# Substitutions in a minibinder against a scytalone dehydratase-like protein

The starting design was a 78-residue helical minibinder set against a scytalone dehydratase-like domain-containing protein from leotiomyceta, possibly a single domain of it.

Target sequence: MDLSAEDERKFCEITFKWALAWDSKSPEIFAAISAPLIVADYSAFPAVGTIKELSPQEFFEYAFTQDRLGDMRMQTQHLLGSSVFEVVNEHESKGTWQVRAFHVRTFSNGTQAVWDSSSLLDITYVKLNEEWKFGGLRPHSITSAFGQAGDVVGNFPS

Starting design: GDEEVERILEEGLDEFRDMIREEFPGAFSDEQLERMLEHVREEFLEFVREHGDEHSLDELRAKLLDIKADAFMYVFGQ

The two are predicted to dock like this:
């Protein structure tokens, strides 16, 4: 089965909008590109691995609740690199993307901490009513990590 | 019983610590990592106290994975 050039362009557009939604902290952008059910697959990391089936709203709240990505003092850029696409079936395709997730937290005294990770990210695209939508993600294969994640995201209550 | 629940928790915490040290070396100080693990412990034990008799051991294992995944989202950023 073949993907058209137009299909692949749609996958790129959808994936850019996911990154934009994350970096702009916008549930509206994410909802607009998403299928009604999102599969968030963390099984590549068995010690924390689970697979969640969530609405776009539930998934966004999961990612942005508490003092995580929703904290305006922490800013991110999810840089998308090269990708490879494959057909799973007539209603589903997968993209494997290089992603570099850059994080910076600014503290009240003006100093900053940085966390920078690079990985592969599988994106599931689902075809609904002849239109491709974001259907899920599976992060895996961390290729590098740099910085002080504990200073960026380590506000765990004790 | 309580022994099985404690074993589930301690094994899960050990696995999480090892994964963070292996996948993200230097990203957390020992103190920061132990605070993250203590947060997971406290969340899990609170769930067990409030709801533990409503769940099988396998369901408690799944809940611990959910709590660890929540903590992991801070590190991975996705």
């Amino acid at each position: 089965m073949d993907l058209s050039a137009e299909d692949e362009r749609k996958f790129c557009e959808i994936t850019f909008k996911w990154a934009l939604a994350w970096d702009s902290k916008s549930p509206e952008i994410f909802a607009a590109i998403s299928a009604p059910l999102i599969v968030a697959d963390y099984s590549a990391f068995p010690a924390v691995g689970t697979i969640k089936e969530l609405s776009p709203q539930e998934f966004f709240e999961y990612a942005f609740t508490q003092d995580r990505l929703g904290d305006m003092r922490m800013q991110t850029q999810h840089l998308l690199g090269s990708s490879v696409f494959e057909v799973v079936n007539e209603h589903e395709s997968k993209g494997t993307w290089q992603v570099r997730a850059f994080h910076v937290r600014t503290f009240s005294n003006g100093t900053q901490a940085v966390w920078d990770s690079s990985s592969l990210l599988d994106i599931t695209y689902v075809k609904l009513n002849e239109e491709w939508k974001f259907g899920g993600l599976r992060p895996h294969s961390i290729t590098s990590a740099f910085g002080q994640a504990g200073d960026v995201v380590g506000n765990f209550p004790s | 019983g309580d022994e099985e629940v404690e074993r589930i928790l301690e094994e899960g915490l050990d696995e999480f610590r090892d994964m963070i040290r292996e996948e993200f070396p230097g990203a957390f100080s020992d103190e920061q990592l132990e605070r993250m693990l203590e947060h997971v412990r406290e969340e899990f034990l609170e769930f067990v106290r409030e709801h533990g008799d409503e769940h099988s051991l396998d369901e408690l294992r799944a809940k611990l994975l959910d709590i660890k995944a929540d903590a992991f989202m801070y590190v991975f950023g996705q």

The binder's third helix lay across target Tyr42, Phe45, Val48 and Tyr62, while the loop after its first helix met target Trp115, Ile142, Ala149 and Gly150. All structures and binding effects were computed rather than measured, and may be mistaken. Each mutant was made from the working design, the best binder up to that point, and compared with it.

## Phe72Leu

Binder Phe72, in the third helix, rested against target Phe45 and Val48. Introducing leucine was predicted to lower binding sharply. The mutant could not be placed reliably, suggesting that this hydrophobic patch needed the larger, aromatic side chain.

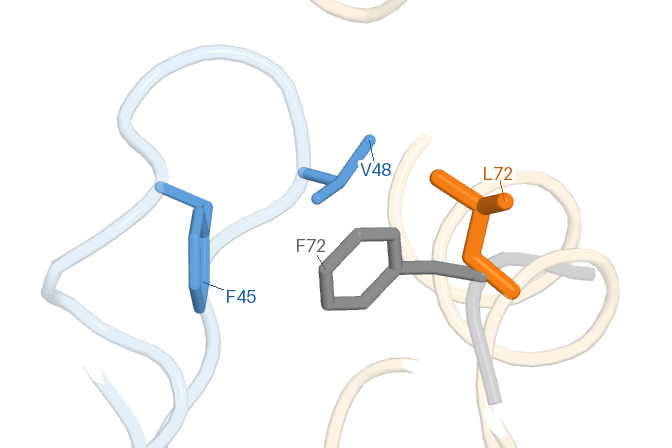
Phe72Leu beside target Phe45 and Val48, with the old side chain gray, the new one orange and target residues blue. Each close-up shows one of several predicted models, with close polar atoms joined by dashes; a bond that most other predictions lack is treated as absent in the text.

## Gln78Phe

The binder's terminal Gln78 only grazed a largely hydrophobic group that included target Trp18, Trp22 and Tyr42. Per the model, phenylalanine probably left affinity about the same, and it was not adopted. The ring met target Trp18, Leu121, Pro139 and Ile142, and its backbone hydrogen-bonded to Tyr42, but these contacts brought no evident advantage.

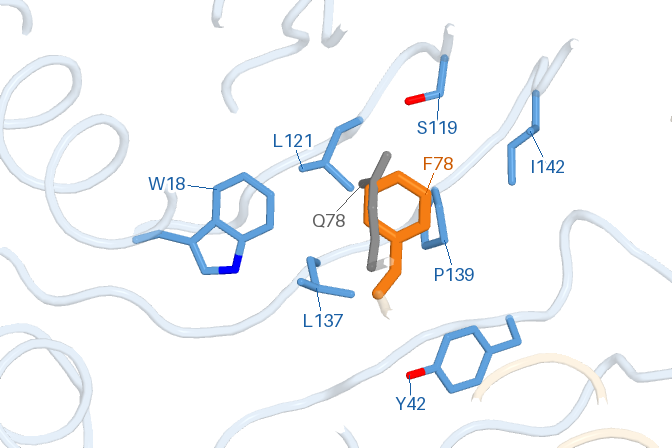
Gln78Phe with target Trp18, Tyr42, Leu121, Pro139 and Ile142.

## Ala71Ile

Binder Ala71, in the third helix, had no steady contact with the target. The isoleucine variant showed poorer predicted binding. It had no dependable placement, perhaps because the bulky, branched side chain disturbed packing around the helix.

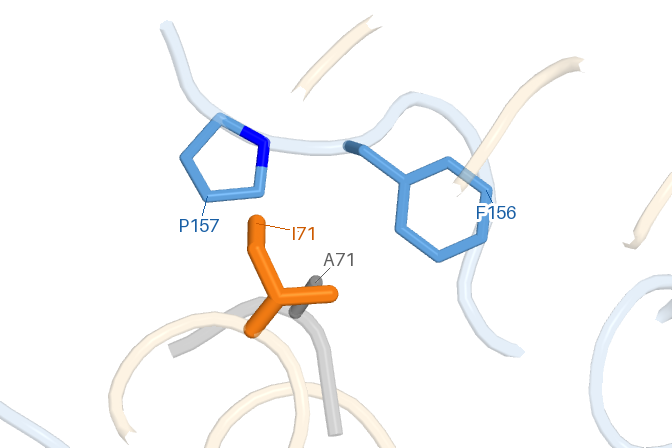
Ala71Ile with target Phe156 and Pro157.

## Phe24Met, Phe28Leu, Lys68Arg and Tyr74Asn

In the binder's loop, Phe24 touched target Trp115, Ile142 and Ala145, and Phe28 touched target Ala149 and Gly150. In its third helix, Lys68 met target Ala47 and Val48, and Tyr74 lay against target Asp67, Arg68 and Val153. When assessed, the combined mutant was predicted to bind more strongly, and it became the working design.

Met24 retained target Trp115 and Ile142, and Leu28 met target Ala149 and Phe156, whereas binder Arg68 and Asn74 made only glancing contacts. The binder shifted, moving its first helix off target Val48 and toward Phe45, Pro46 and Ala47. This reseating may have helped, but no single substitution could be credited.

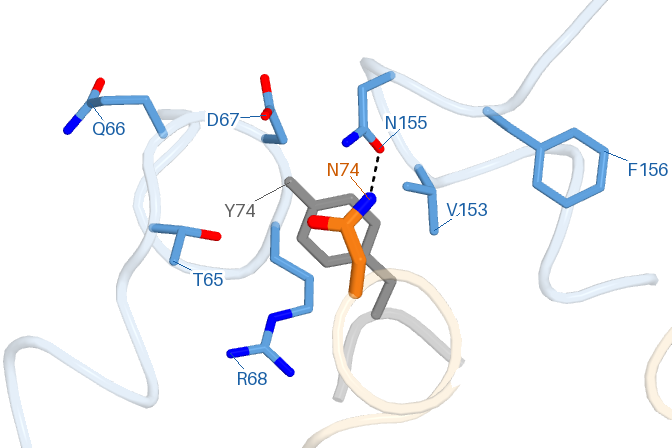
Tyr74Asn with target Thr65, Asp67, Arg68, Val153 and Asn155.

## Gln32Phe

Binder Gln32, in the second helix, touched target Gly150 and Phe156 and hydrogen-bonded to Asp151. Introducing phenylalanine was predicted to weaken binding greatly. The ring met target Gly150, Val153 and Phe156 but could not supply the hydrogen bond, and binder Glu23 lost its hold on target residues 45–47. These losses probably outweighed the added packing.

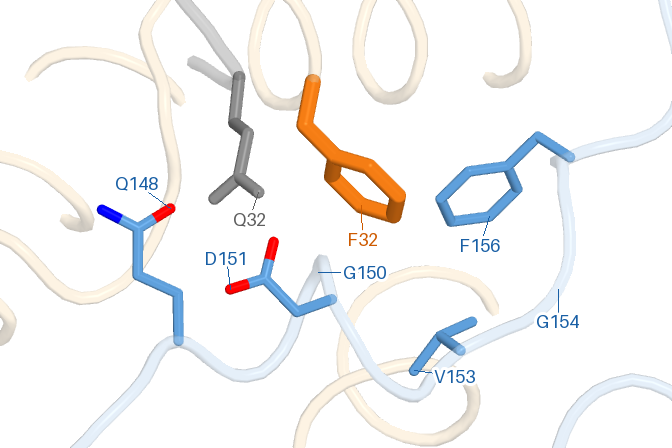
Gln32Phe with target Gly150, Asp151, Val153 and Phe156.

## Met24Arg, Gly26Asn, Leu28Asn and Gln32Ser

Binder Met24 contacted target Trp115 and Ile142, Gly26 skimmed target Ser144, Gly147 and Gln148, Leu28 contacted target Ala149 and Phe156, and Gln32 bonded to target Asp151. Per the model, these substitutions together probably cut affinity severely. No reliable complex emerged. Placing polar groups against hydrophobic surfaces was a plausible cause, although the individual effects could not be separated.

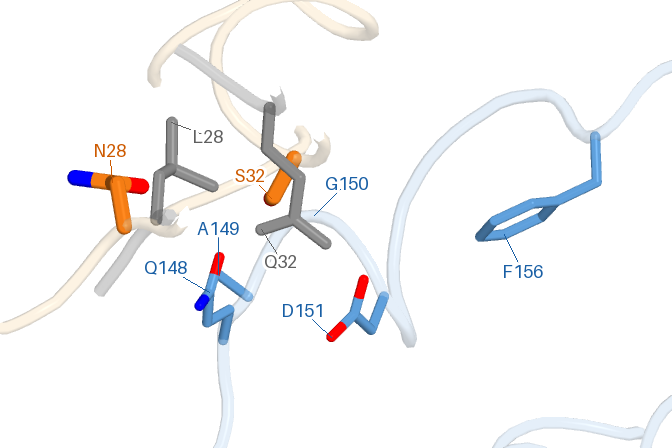
Gln32Ser and Leu28Asn with target Gln148, Ala149, Gly150, Asp151 and Phe156.

## Ala27Asn, Arg35His, Met73Ala and Gly77Tyr

Binder Ala27 shared a backbone hydrogen bond with target Ala149, and Arg35 touched target Pro157 and Ser158. Binder Met73 sat among target Tyr42, Val48 and Tyr62, while Gly77 brushed target Arg68. The variant showed far poorer predicted binding and could not be positioned with confidence. Lost methionine packing or crowding by tyrosine might have contributed, but neither was tested alone.

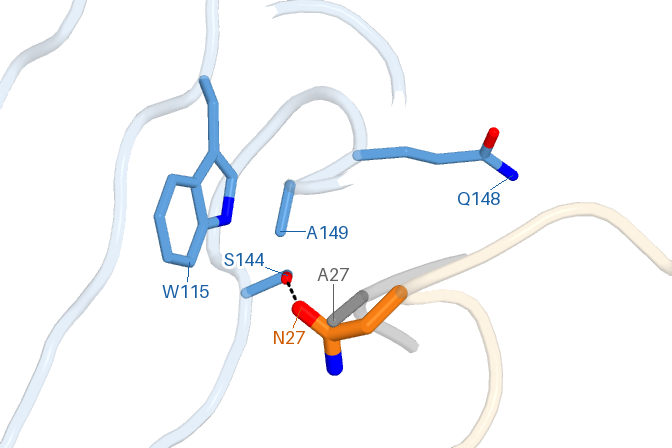
Ala27Asn with target Trp115, Ser144, Gln148 and Ala149.

## Val75Tyr

Binder Val75, in the third helix, leaned on target Phe156. The tyrosine mutant was computed to bind less strongly than the working design. Its ring met target Ala149, Gly150 and Val153 instead, and binder Gln32 and Met36 also lost contact with target Phe156. Despite new hydrogen bonds elsewhere, the larger side chain seemed to disrupt a useful cluster.

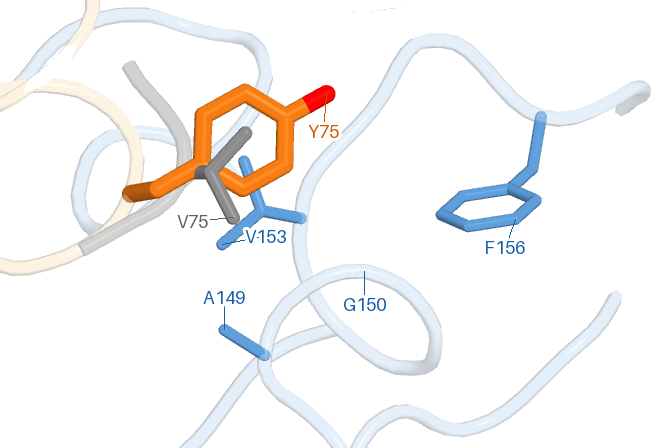
Val75Tyr with target Ala149, Gly150, Val153 and Phe156.

## Pro25Asn

Pro25, in the binder's loop, scarcely reached target Ser144. Introducing asparagine was predicted to lower binding. The new residue made no lasting target contact, and binder Met24 parted from target Trp115. Proline's restricted backbone may have helped to shape the loop.

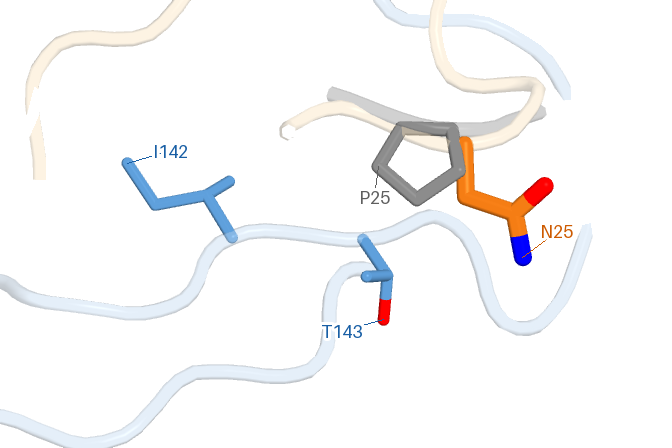
Pro25Asn with target Ile142 and Thr143.

## Gln78Phe in the shifted binder

Binder Gln78 now hydrogen-bonded to target Ser117 and, through its backbone, to target Trp22. Per the model, phenylalanine probably boosted affinity, and it was carried forward. The ring settled against target Pro139 and Ile142, while binder Ser29 gained a backbone hydrogen bond to target Gln148. Because the same substitution had earlier been neutral, its benefit apparently depended on the intervening changes, perhaps through the binder's altered seating.

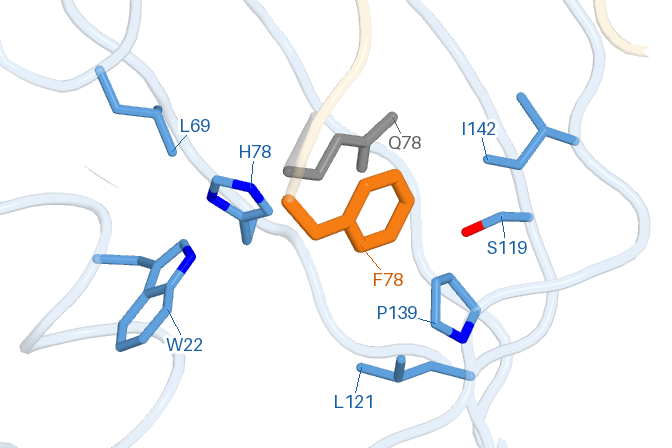
Gln78Phe with target Trp22, Leu121, Pro139 and Ile142.

## Glu23Met

Binder Glu23, in the first helix, lay along target Phe45, Pro46 and Ala47 and hydrogen-bonded to the Ala47 backbone. The methionine variant showed poorer modelled binding. It kept target Phe45 and Pro46 but lost Ala47, suggesting that a nonpolar chain could not replace the carboxylate as a hydrogen-bond acceptor.

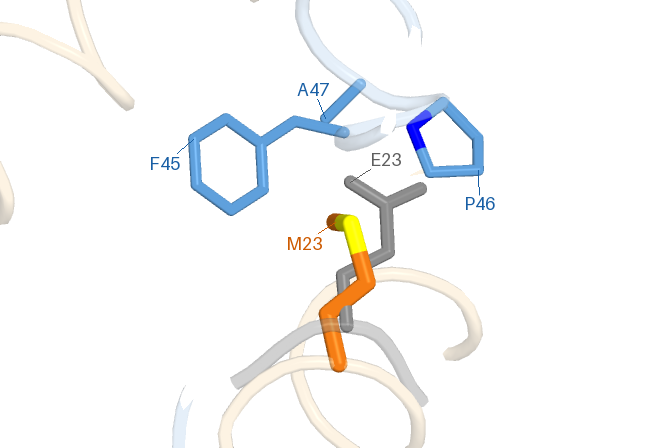
Glu23Met with target Phe45, Pro46 and Ala47.

## Phe78Gly

Binder Phe78 contacted target Pro139 and Ile142. On assessment, the glycine mutant was expected to bind far less strongly than the working design. Its placement was uncertain, consistent with the removal of a hydrophobic anchor and a looser terminus.

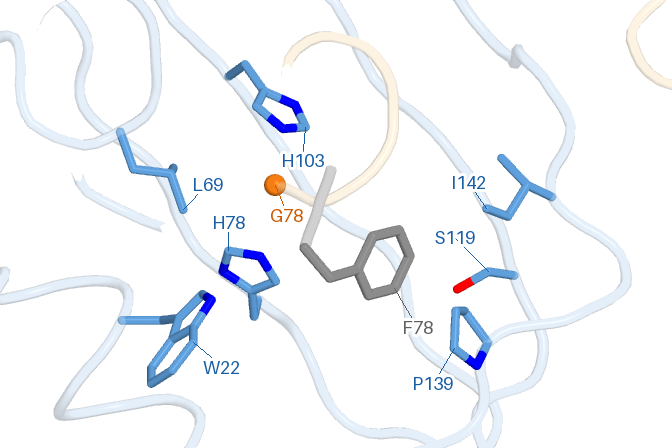
Phe78Gly with target Trp22, Leu69, Pro139 and Ile142.

## Gln32Lys

Binder Gln32 still touched target Gly150 and Phe156 and bonded to Asp151. Introducing lysine was predicted to reduce binding steeply, and no convincing bound arrangement was found. Although lysine could in principle pair with aspartate, both this result and Gln32Phe suggested that the site preferred glutamine's size and neutral amide.

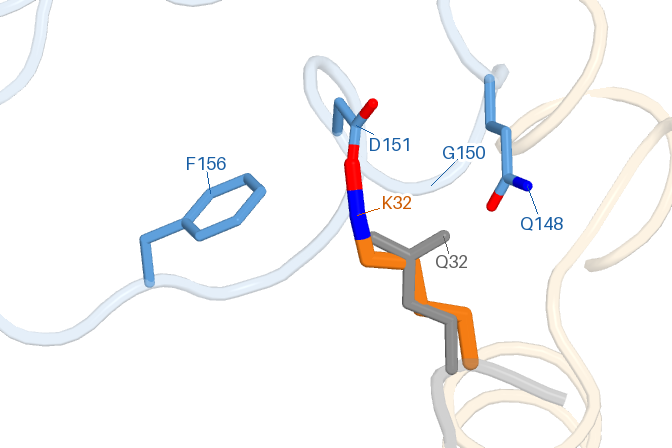
Gln32Lys with target Gln148, Gly150, Asp151 and Phe156.

## Gly26Tyr

Gly26, in the binder's loop, lightly brushed target Ser144, Gly147 and Gln148. Per the model, tyrosine probably lowered affinity by a large margin. It only skimmed target Gly147 and Gln148, and binder Glu23 lost its packing against target Ala47. These small changes did not explain the drop; the loop may have needed glycine's backbone freedom.

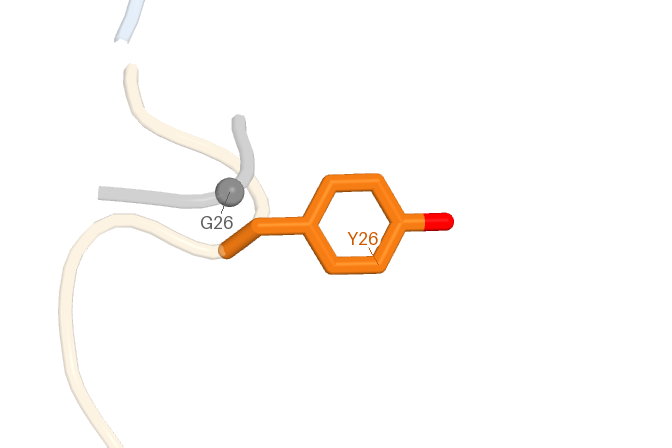
Gly26Tyr, with no target residue close enough to be drawn.

## Leu28His

Binder Leu28 rested on target Ala149 and Phe156, with a backbone hydrogen bond to target Gln148. The histidine variant showed much poorer predicted binding. It made only marginal contact with target Gln148 and Gly150, and binder Gln32 lost target Phe156. The polar ring was probably a poor match for this nonpolar spot.

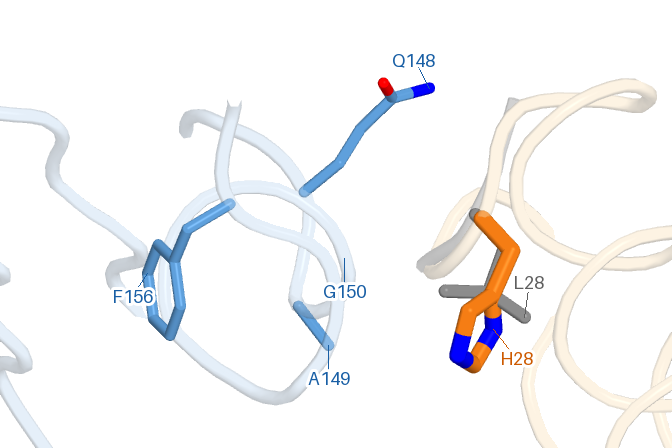
Leu28His with target Gln148, Ala149, Gly150 and Phe156.

## Met24Val

Met24, in the binder's loop, touched target Phe45, Trp115 and Ile142. The valine mutant was predicted to bind more strongly than the working design and replaced it. Val24 retained only target Ile142, so its contacts did not explain the gain. A compact side chain may have let the surrounding loop sit better.

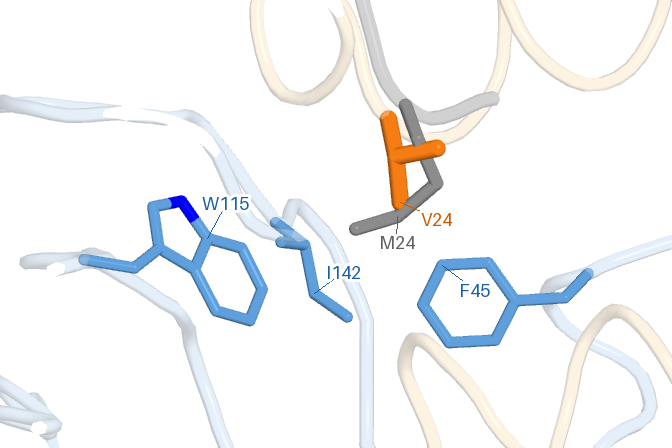
Met24Val with target Phe45, Trp115 and Ile142.

## The final design and the target's preferences

The best design carried Phe24Val, Phe28Leu, Lys68Arg, Tyr74Asn and Gln78Phe. It was predicted to bind far better than the starting design, with a confidently modelled interface.

Final design: GDEEVERILEEGLDEFRDMIREEVPGALSDEQLERMLEHVREEFLEFVREHGDEHSLDELRAKLLDIRADAFMNVFGF

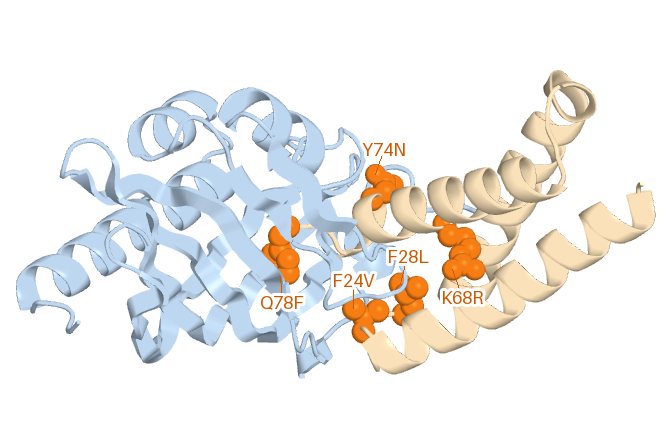
The final complex, with the target pale blue, the binder pale orange and side chains that differ from the start as orange spheres.

The predictions favored hydrophobic binder residues of the appropriate size: Phe72 against target Phe45 and Val48, Phe78 against target Pro139, Val24 against target Ile142, and Leu28 and Val75 around target Phe156. Binder Met73 also lay among target Tyr42, Val48 and Tyr62, though its contribution was never isolated. Polar side chains were favored at two hydrogen-bonding sites, binder Glu23 at the target Ala47 backbone and binder Gln32 at target Asp151.

The predictions also favored keeping Pro25 and Gly26 in the binder's loop. They argued against extra bulk at binder positions 71 and 75, a polar residue at 28, leucine at 72, glycine at 78, and trading either hydrogen-bonding side chain for a hydrophobic one.